# Tuning a nanobody against a Flavobacterium NTF2 family protein

The starting design is a 119-residue nanobody that lays its long CDR3 loop across the strands and a helix of its target, a nuclear transport factor 2 (NTF2) family protein from Flavobacterium, or possibly one domain of it. Nothing here is measured: every structure and outcome is a computed prediction.

Target sequence: MKIKTVCADKMILQSISESSVKGNKLSNESAAEFYKSIATIPSTMKFQEKILSYNIQIDGTMAHVWTPYEFYLNDKLSHTGVNTFTLFKEKDSWKIIYLIDTRRK

Starting nanobody: EVQLLESGGGLVQPGGSLRLSCAASGRVSSLYRMAWFRQAPGKERELVSEIFLDGTIRYADSVKGRFTISRDNSKNTLYLQMNSLKPEDTAVYYCNAQELGPFGVLRYWGQGTLVTVSS

Modelled complex:
């Protein structure tokens, strides 16, 4: 998948992890660091995101997408959560400018 | 979330051996990669060795043949067996773990354990 072609150059990536013991945590990720990490994954490892539903709202050149998901590593459920995307329409293409997800088991 | 606790550092003479341990707790089943990094005084933190969920292992050239990474899944513990230690191996060693998600990687670090190799 060519993530770069659908992502804005300054896209913000964040994740929320919830813990009753240590409290909730907000994490930041750069797109460059994410691409670098993906590139190091051995080709024999498999991962898959299963999107359970899409909820889309559009106002002009802005869109917001809400997607509950399941994430699998080597065909075993790793975690679940919700992705939320904010997109901006630049000329004739939509670009993701902000993504935040939740991760829970 | 994941918590990492290193142990096993210390002072050792050149040619000696040490075994580092990193106990992982929390949401450990989601970790696709664990690794050891080190940071010597005045240097950038560098990858020493990594092990992936599928058993793939990689080493930095400077430690190949001397260091062995392993993982005990029943204890959720990562190990680094360090043999034939050299003064150049002196550094703080950090345990690292990574959880893969659809659009990002969460990274967890231990607080580090000091390894000093000197005569």
């Amino acid at each position: 998948m060519k993530i770069k072609t659908v992502c804005a150059d300054k896209m913000i990536l964040q994740s929320i992890s919830e813990s009753s013991v240590k409290g909730n945590k907000l994490s930041n990720e750069s797109a460059a660091e994410f691409y670098k990490s993906i590139a190091t994954i051995p080709s024999t490892m498999k991962f898959q995101e299963k999107i359970l539903s899409y909820n889309i709202q559009i106002d002009g050149t802005m869109a917001h997408v809400w997607t509950p998901y399941e994430f699998y590593l080597n065909d075993k459920l790793s975690h679940t959560g919700v992705n939320t995307f904010t997109l901006f329409k630049e000329k004739d293409s939509w670009k993701i400018i902000y993504l935040i997800d939740t991760r829970r088991k | 979330e994941v918590q990492l606790l290193e142990s096993g550092g210390g002072l050792v003479q050149p040619g000696g051996s040490l075994r580092l341990s990193c106990a992982a707790s929390g949401r450990v089943s989601s970790l696709y990669r664990m690794a050891w990094f080190r940071q010597a005084p005045g240097k950038e933190r560098e990858l020493v060795s990594e092990i992936f969920l599928d058993g793939t292992i990689r080493y930095a050239d400077s430690v190949k043949g001397r260091f062995t990474i392993s993982r005990d899944n029943s204890k959720n513990t990562l190990y680094l067996q360090m043999n034939s230690l050299k003064p150049e191996d002196t550094a703080v060693y950090y345990c690292n773990a990574q959880e893969l998600g659809p659009f990002g990687v969460l990274r967890y670090w231990g607080q580090g354990t000091l390894v000093t190799v000197s005569s």

Numbering runs sequentially along each chain, without an antibody scheme. Target residues are always labelled as such, and all others belong to the nanobody.

In CDR3, L100 rests against target I41, F47 and F71, F103 against target N83, F85 and L99, and V105 against target F34. CDR2 covers the target stretch from T40 to M45, while Y32 in CDR1 meets target I41 and L73. Each trial is compared with the reference, the best design up to that point.

## Trial 1: Position 52

Q: What happens with F to E at position 52, in CDR2?

A: The variant underperforms in silico. F52 lies against target T40, P42 and M45, whereas with glutamate the nanobody cannot be placed reliably. A charge is probably a poor match for this largely nonpolar patch.

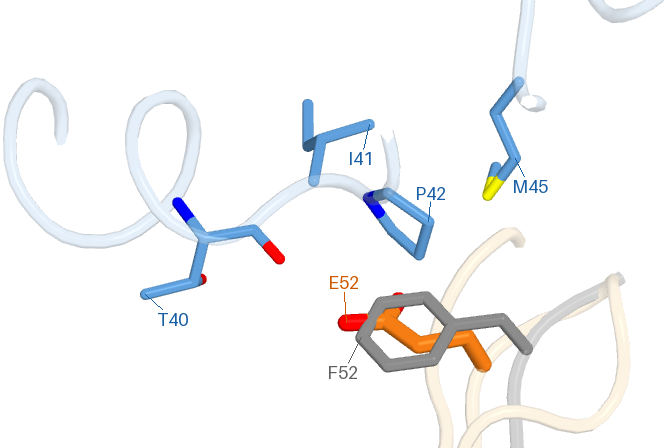
F to E at position 52 near target T40, P42 and M45, with the old side chain gray, the new one orange and target residues blue. Each close-up shows one of several predicted models, with close polar atoms joined by dashes; the discussion ignores those that don't recur across predictions.

## Trial 2: Position 100

Q: How does Y fare in place of L at position 100, in CDR3?

A: In silico, it underperforms the reference. Leucine sits among target I41, F47 and F71, but tyrosine yields no trustworthy arrangement of the complex. Its rigid ring and hydroxyl may be hard to accommodate there.

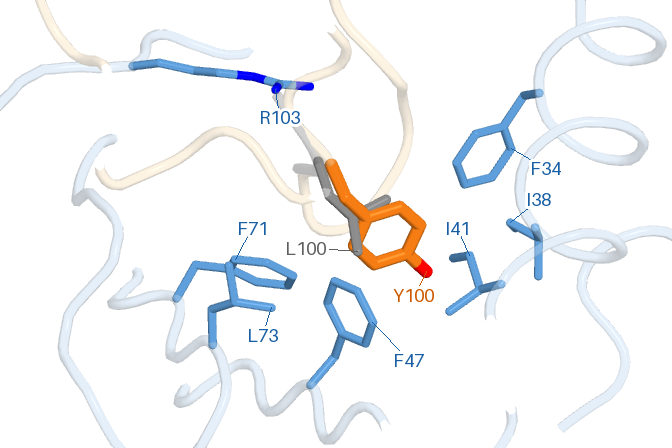
L to Y at position 100, with target I41, F47 and F71.

## Trial 3: Position 100

Q: What about L to M at position 100?

A: This replacement outperforms in silico and becomes the reference. Methionine keeps target F47 and F71 and trades target I41 for F34. Elsewhere, Y32 gains target F47 and E99 gains target H79. A flexible, unbranched hydrophobic chain plausibly settles more easily among the aromatic rings.

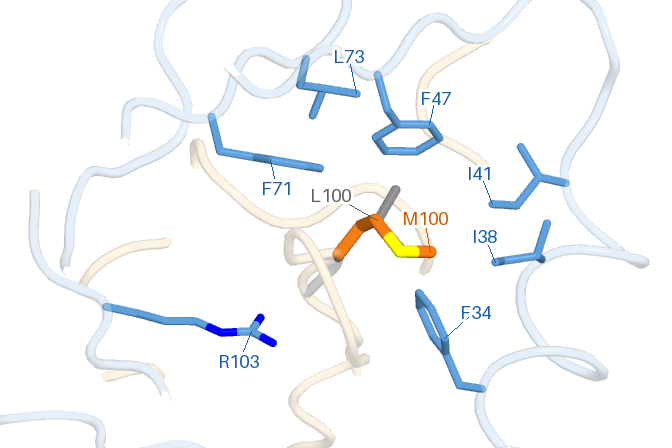
L to M at position 100, with target F34, I41, F47 and F71.

## Trial 4: Position 106

Q: What does L to V at position 106, in CDR3, do?

A: The two designs perform alike in silico, so the reference stays. Both side chains touch target R103, suggesting that leucine's extra length adds little.

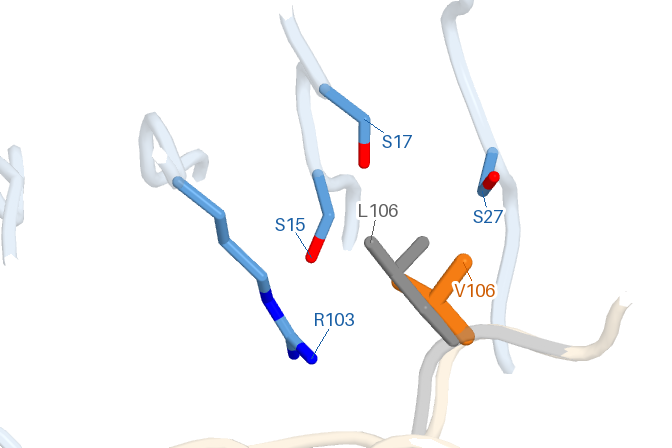
L to V at position 106, with target S15, S17 and R103.

## Trial 5: Positions 98 and 104

Q: How do Q to N at position 98 and G to T at position 104, both in CDR3, fare together?

A: The pair outperforms in silico, and both are carried forward. Neither residue at 98 makes lasting contact with the target. T104 keeps glycine's backbone hydrogen bond to target R103, adds a side-chain bond to it, and reaches target L13 and E29. M100 also gains target I38 and a backbone bond to target R103. Threonine looks the likelier contributor, though neither replacement is tested alone.

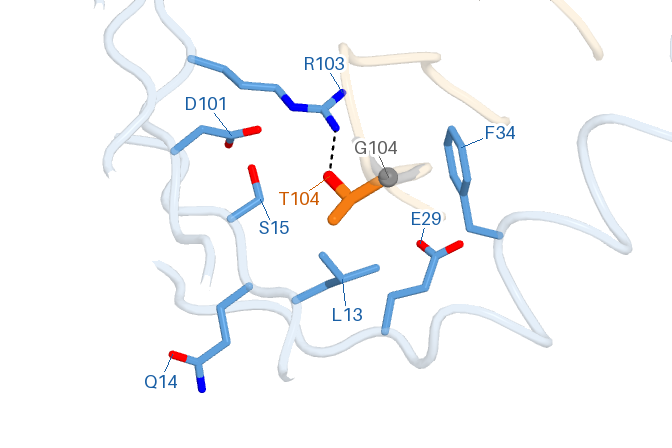
G to T at position 104, with target L13, E29 and R103.

## Trial 6: Position 101

Q: What comes of G to K at position 101, in CDR3?

A: Lysine underperforms in silico. Glycine only grazes the target, while K101 hydrogen-bonds to target S15 and brings its positive charge against target R103. E99 loses its backbone bond to that arginine, and M100 loses target F34. Repulsion without a compensating salt bridge may be the cost.

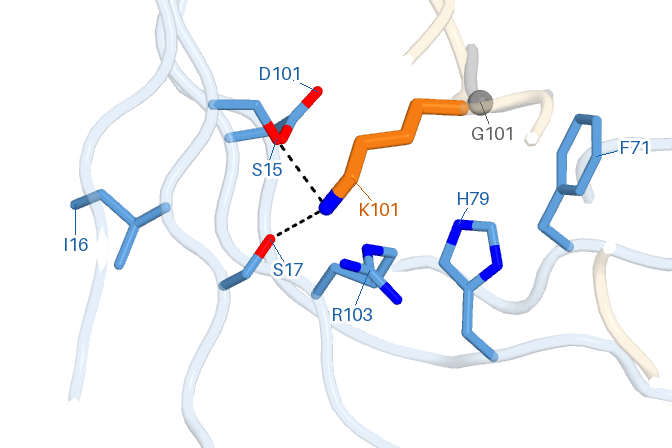
G to K at position 101, with target S15, D101 and R103.

## Trial 7: Positions 100 and 104

Q: What follows from M to Q at position 100 with T to D at position 104?

A: The variant underperforms badly in silico. M100's hydrophobic contacts and T104's hydrogen bonds give way to a complex too uncertain to read. Glutamine brings a polar amide to a greasy site, and aspartate could repel target E29, so either may be responsible.

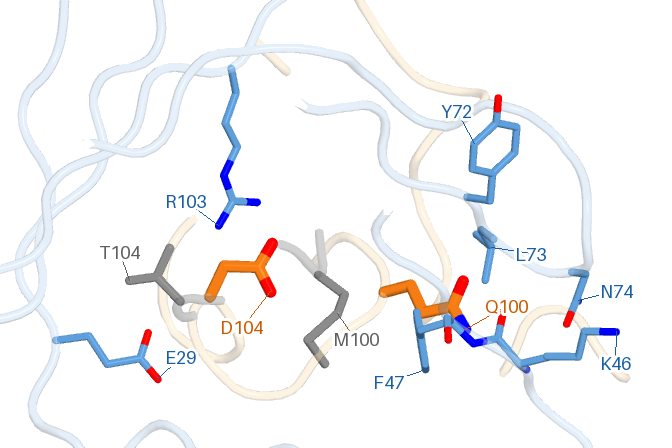
M to Q at position 100 and T to D at position 104, laid onto the earlier design's pose, with target E29, F47 and R103.

## Trial 8: Positions 104 and 105

Q: How does CDR3 respond to T to E at position 104 plus V to T at position 105?

A: It underperforms in silico by a wide margin. E104 forms a salt bridge with target R103 and a hydrogen bond to target S15, but leaves target L13 and sits near the acidic target D101 and E29. T105 keeps valine's contact with target F34 and adds a bond to target E29, while M100 loses its backbone bond to target R103. Crowded negative charges, or a hydroxyl beside an aromatic ring, could outweigh the new bonds.

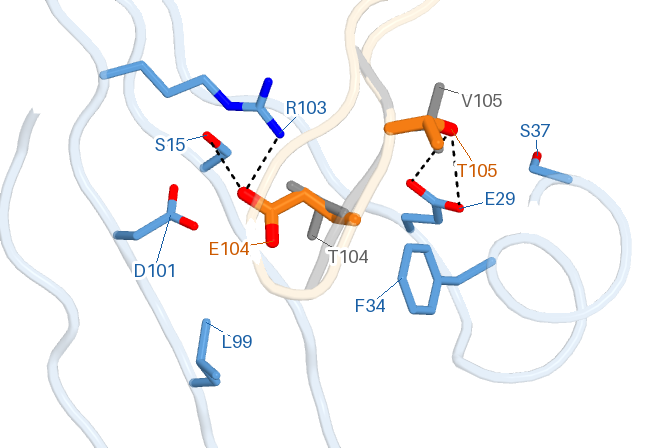
T to E at position 104 and V to T at position 105, with target E29, F34, D101 and R103.

## Trial 9: Position 103

Q: What is the effect of F to Y at position 103, in CDR3?

A: Performance in silico is about level, and F103 stays. Tyrosine retains target N83, F85 and L99 and adds a hydrogen bond to target E49. That bond may merely repay the cost of taking the hydroxyl out of water.

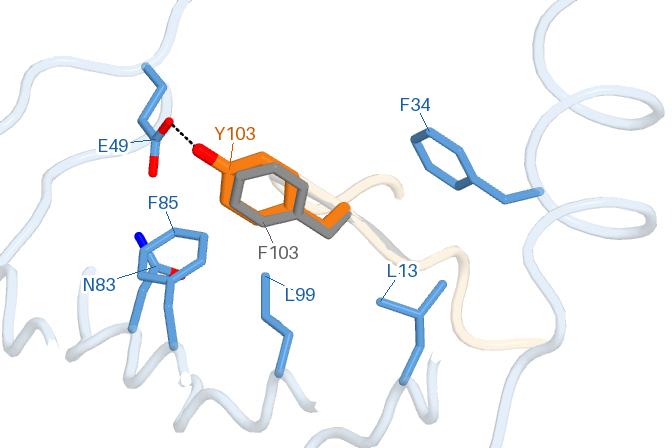
F to Y at position 103, with target E49, N83, F85 and L99.

## Trial 10: Positions 100 and 105

Q: What if M to L at position 100 accompanies V to T at position 105?

A: The combination heavily underperforms in silico. Leucine regains target I41 but gives up target F34, I38 and the backbone bond to target R103. Y32 also loses target F47 and L73. T105 stays against target F34 and again adds a bond to target E29. Undoing the gain of trial 3 probably hurts, but threonine's share is unknown.

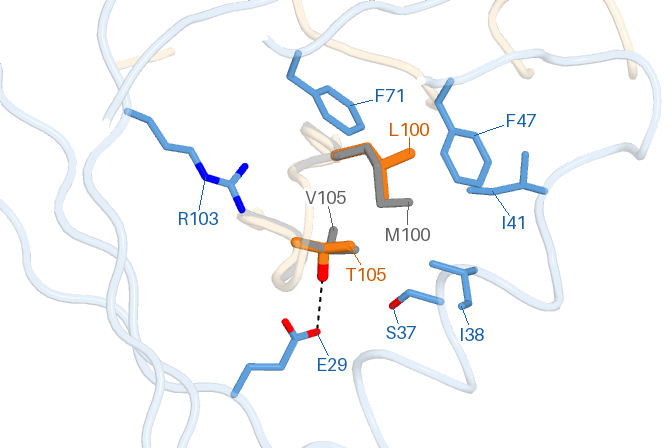
M to L at position 100 and V to T at position 105, with target E29, I38, I41 and F47.

## Trial 11: Positions 52 and 100

Q: And F to W at position 52 with M to L at position 100?

A: In silico, this design greatly underperforms. Tryptophan, though larger, keeps only target T40 and P42, losing target I41 and M45. L100 and Y32 shed the same contacts as in trial 10. That repetition points toward leucine, without clearing tryptophan.

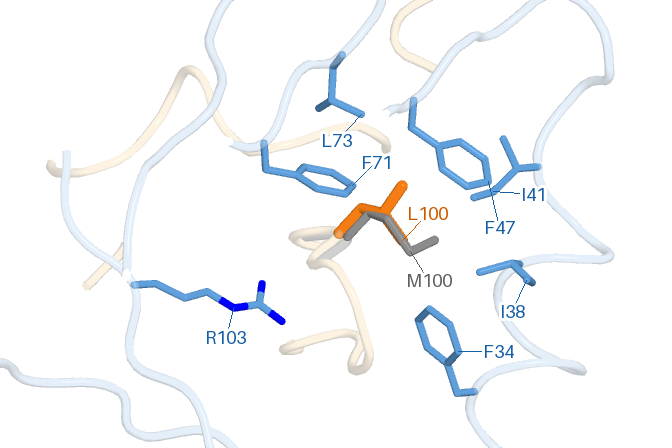
M to L at position 100, with target F34, I38, I41 and F47.

## Trial 12: Position 102

Q: Where does P to Y at position 102, in CDR3, lead?

A: It roughly matches the reference in silico and is not kept. Tyrosine stays with target E49 but exchanges target Y69 and F71 for F85. Small contacts appear elsewhere, while T104 loses target L13 and its side-chain bond to target R103. Gains and losses seem to cancel.

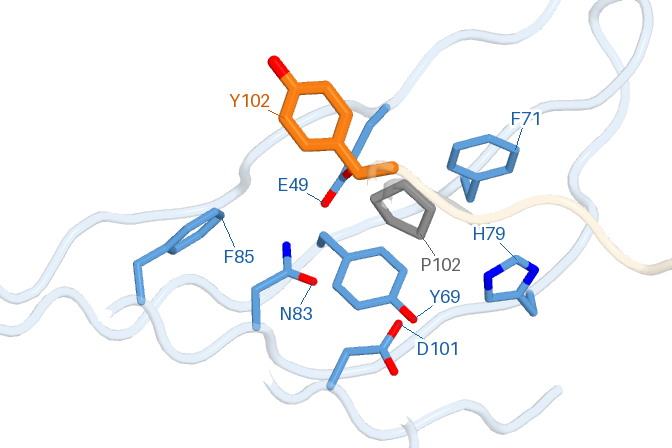
P to Y at position 102, with target E49, Y69, F71 and F85.

## Trial 13: Position 30

Q: What does S to R at position 30, in CDR1, bring?

A: Arginine outperforms in silico, giving a new reference. Serine hardly reaches target L73 and S78, whereas R30 hydrogen-bonds to the backbone of target S78 and R104. Its length and hydrogen-bond donors likely let it find carbonyl oxygens beyond serine's range.

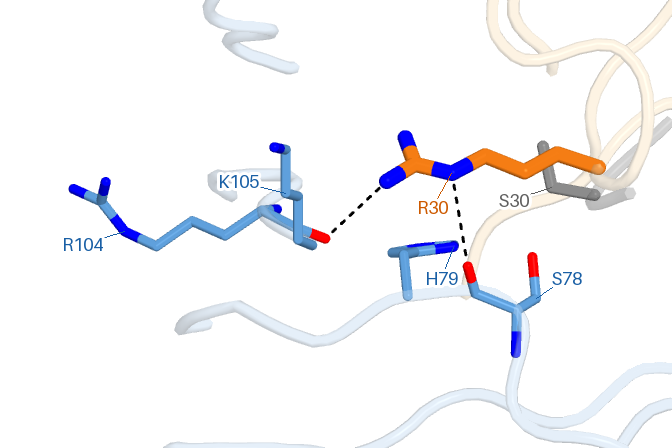
S to R at position 30, with target S78 and R104.

## Trial 14: Positions 29 and 103

Q: How does S to P at position 29, in CDR1, combine with F to H at position 103?

A: Together they underperform in silico. S29 only brushes target L73, while P29 touches target K105. R30 loses both bonds gained in trial 13 and shifts toward target L73 and the like-charged K76. H103 keeps phenylalanine's partners and adds a bond to target N83. Proline may reshape CDR1, or histidine may be too polar for target F85 and L99.

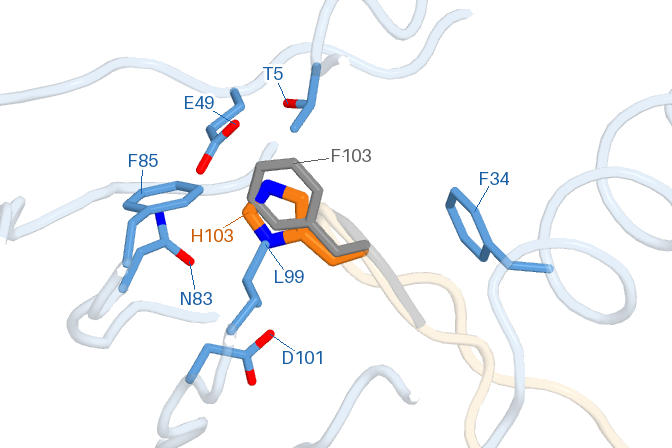
F to H at position 103, with target N83, F85 and L99.

## Trial 15: Position 101

Q: What happens with G to R at position 101?

A: The result is a near tie in silico, so glycine remains. Where glycine makes little contact, R101 forms a salt bridge with target D101 and hydrogen bonds to target S15, S17 and the I16 backbone. However, R27, R30 and R101 all lie near the positive target R103, and R30 loses its bond to target R104. The salt bridge, which lysine lacks in trial 6, may offset these costs.

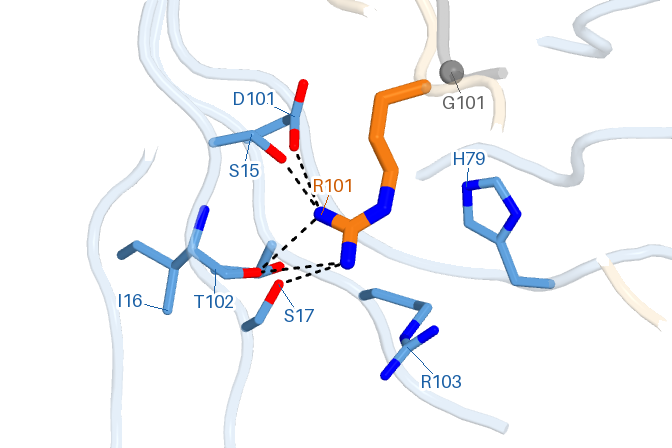
G to R at position 101, with target S15, I16, S17, D101 and R103.

## Trial 16: Positions 52 and 106

Q: What is the outcome of F to L at position 52 with L to T at position 106?

A: The variant underperforms sharply in silico. L52 keeps target P42 and M45 but loses target T40, while Y32 loses target I41 and L73 and T56 loses target P42. T106 replaces leucine's nonpolar contact with target R103 by a hydrogen bond. The losses cluster around position 52, hinting that its ring supports its neighbours, although the two replacements are not separated.

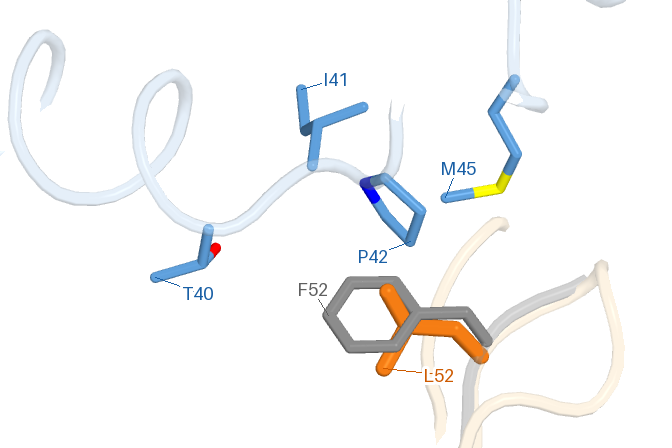
F to L at position 52, with target T40, P42 and M45.

## Trial 17: Positions 58 and 105

Q: How about R to N at position 58, in CDR2, with V to S at position 105?

A: This pair underperforms the reference considerably in silico. Asparagine drops R58's hydrogen bond to the backbone of target T40. Serine keeps the backbone bond to target E29 but loses valine's contact with target F34. Each shorter side chain gives up an anchor, and either loss could matter.

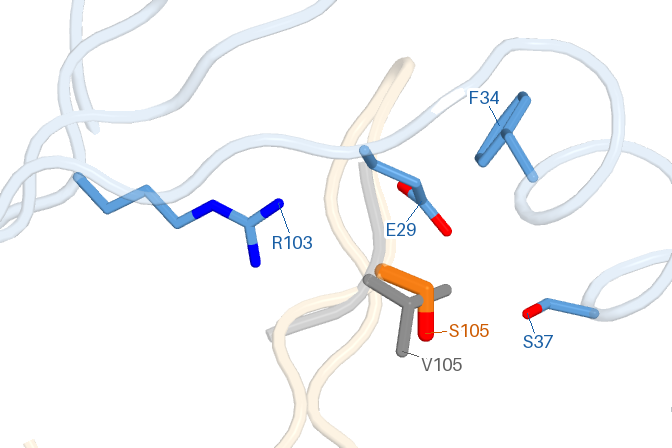
V to S at position 105, with target E29 and F34.

## Trial 18: Position 102

Q: What does P to V at position 102 change?

A: Very little in silico, and proline stays. Valine meets the same target E49, Y69 and F71, although F103 loses target N83. Proline's rigid ring appears dispensable here.

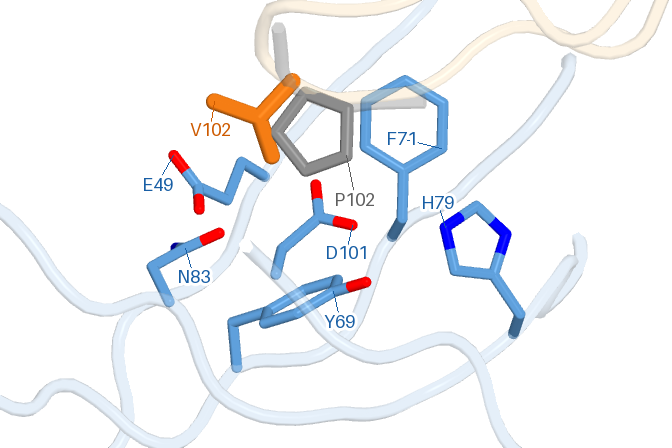
P to V at position 102, with target E49, Y69 and F71.

## Trial 19: Positions 101 and 106

Q: How do G to R at position 101 and L to T at position 106 fare together?

A: They outperform in silico, and both are kept. Unlike glycine, R101 makes a salt bridge with target D101 and bonds to target S17 and the I16 backbone, though it remains near target R103. T106 leaves that arginine and only skims target S15 and S17. Since R101 alone is neutral, the gain seems to need T106, which is never tested by itself. A smaller neighbour may make room for R101, but the contacts do not settle this.

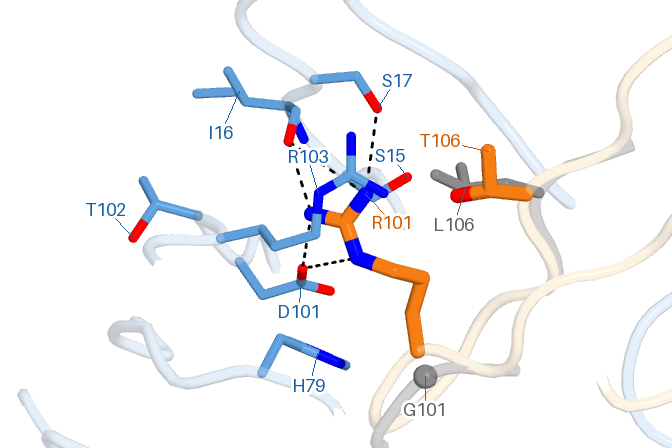
G to R at position 101 and L to T at position 106, with target I16, S17, D101 and R103.

## What the target wants

The design from trial 19 is the best overall. It carries R30, N98, M100, R101, T104 and T106, far outperforms the start in silico, and has a confidently predicted interface.

Final nanobody: EVQLLESGGGLVQPGGSLRLSCAASGRVSRLYRMAWFRQAPGKERELVSEIFLDGTIRYADSVKGRFTISRDNSKNTLYLQMNSLKPEDTAVYYCNANEMRPFTVTRYWGQGTLVTVSS

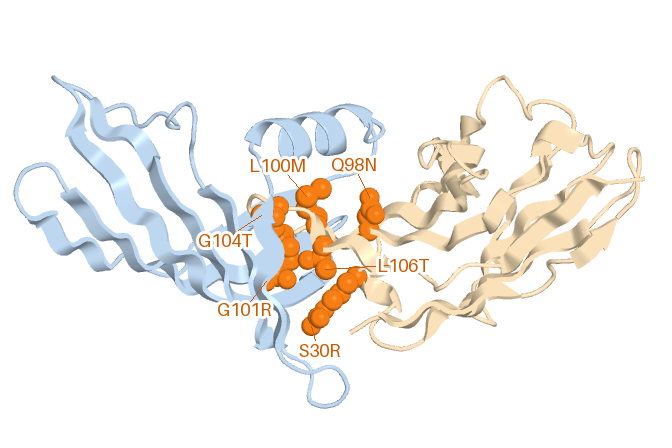
The whole final complex, with the target pale blue, the nanobody pale orange and side chains that differ from the start as orange spheres.

The predictions favor a hydrophobic centre: flexible methionine at 100 among target F34, I38, F47 and F71, phenylalanine at 52 by target I41 and P42, and phenylalanine or tyrosine at 103 against target F85 and L99. Valine at 105 and arginine at 58 look worth keeping, though they are only ever replaced in paired trials. Position 102 tolerates proline, valine or tyrosine.

Around that centre, the predictions favor arginine at 30 to reach the target backbone, small neutral threonine at 104, and arginine at 101 bridging to target D101 when threonine occupies 106.

They disfavor glutamate at 52, tyrosine or leucine at 100, and lysine at 101. Less certainly, because the evidence comes from pairs, they argue against other replacements at 52, glutamine at 100, acids at 104, polar residues at 105, and proline at 29 with histidine at 103. Added hydrogen bonds alone do not reliably improve predicted binding, so the hydrophobic fit is the first thing to preserve.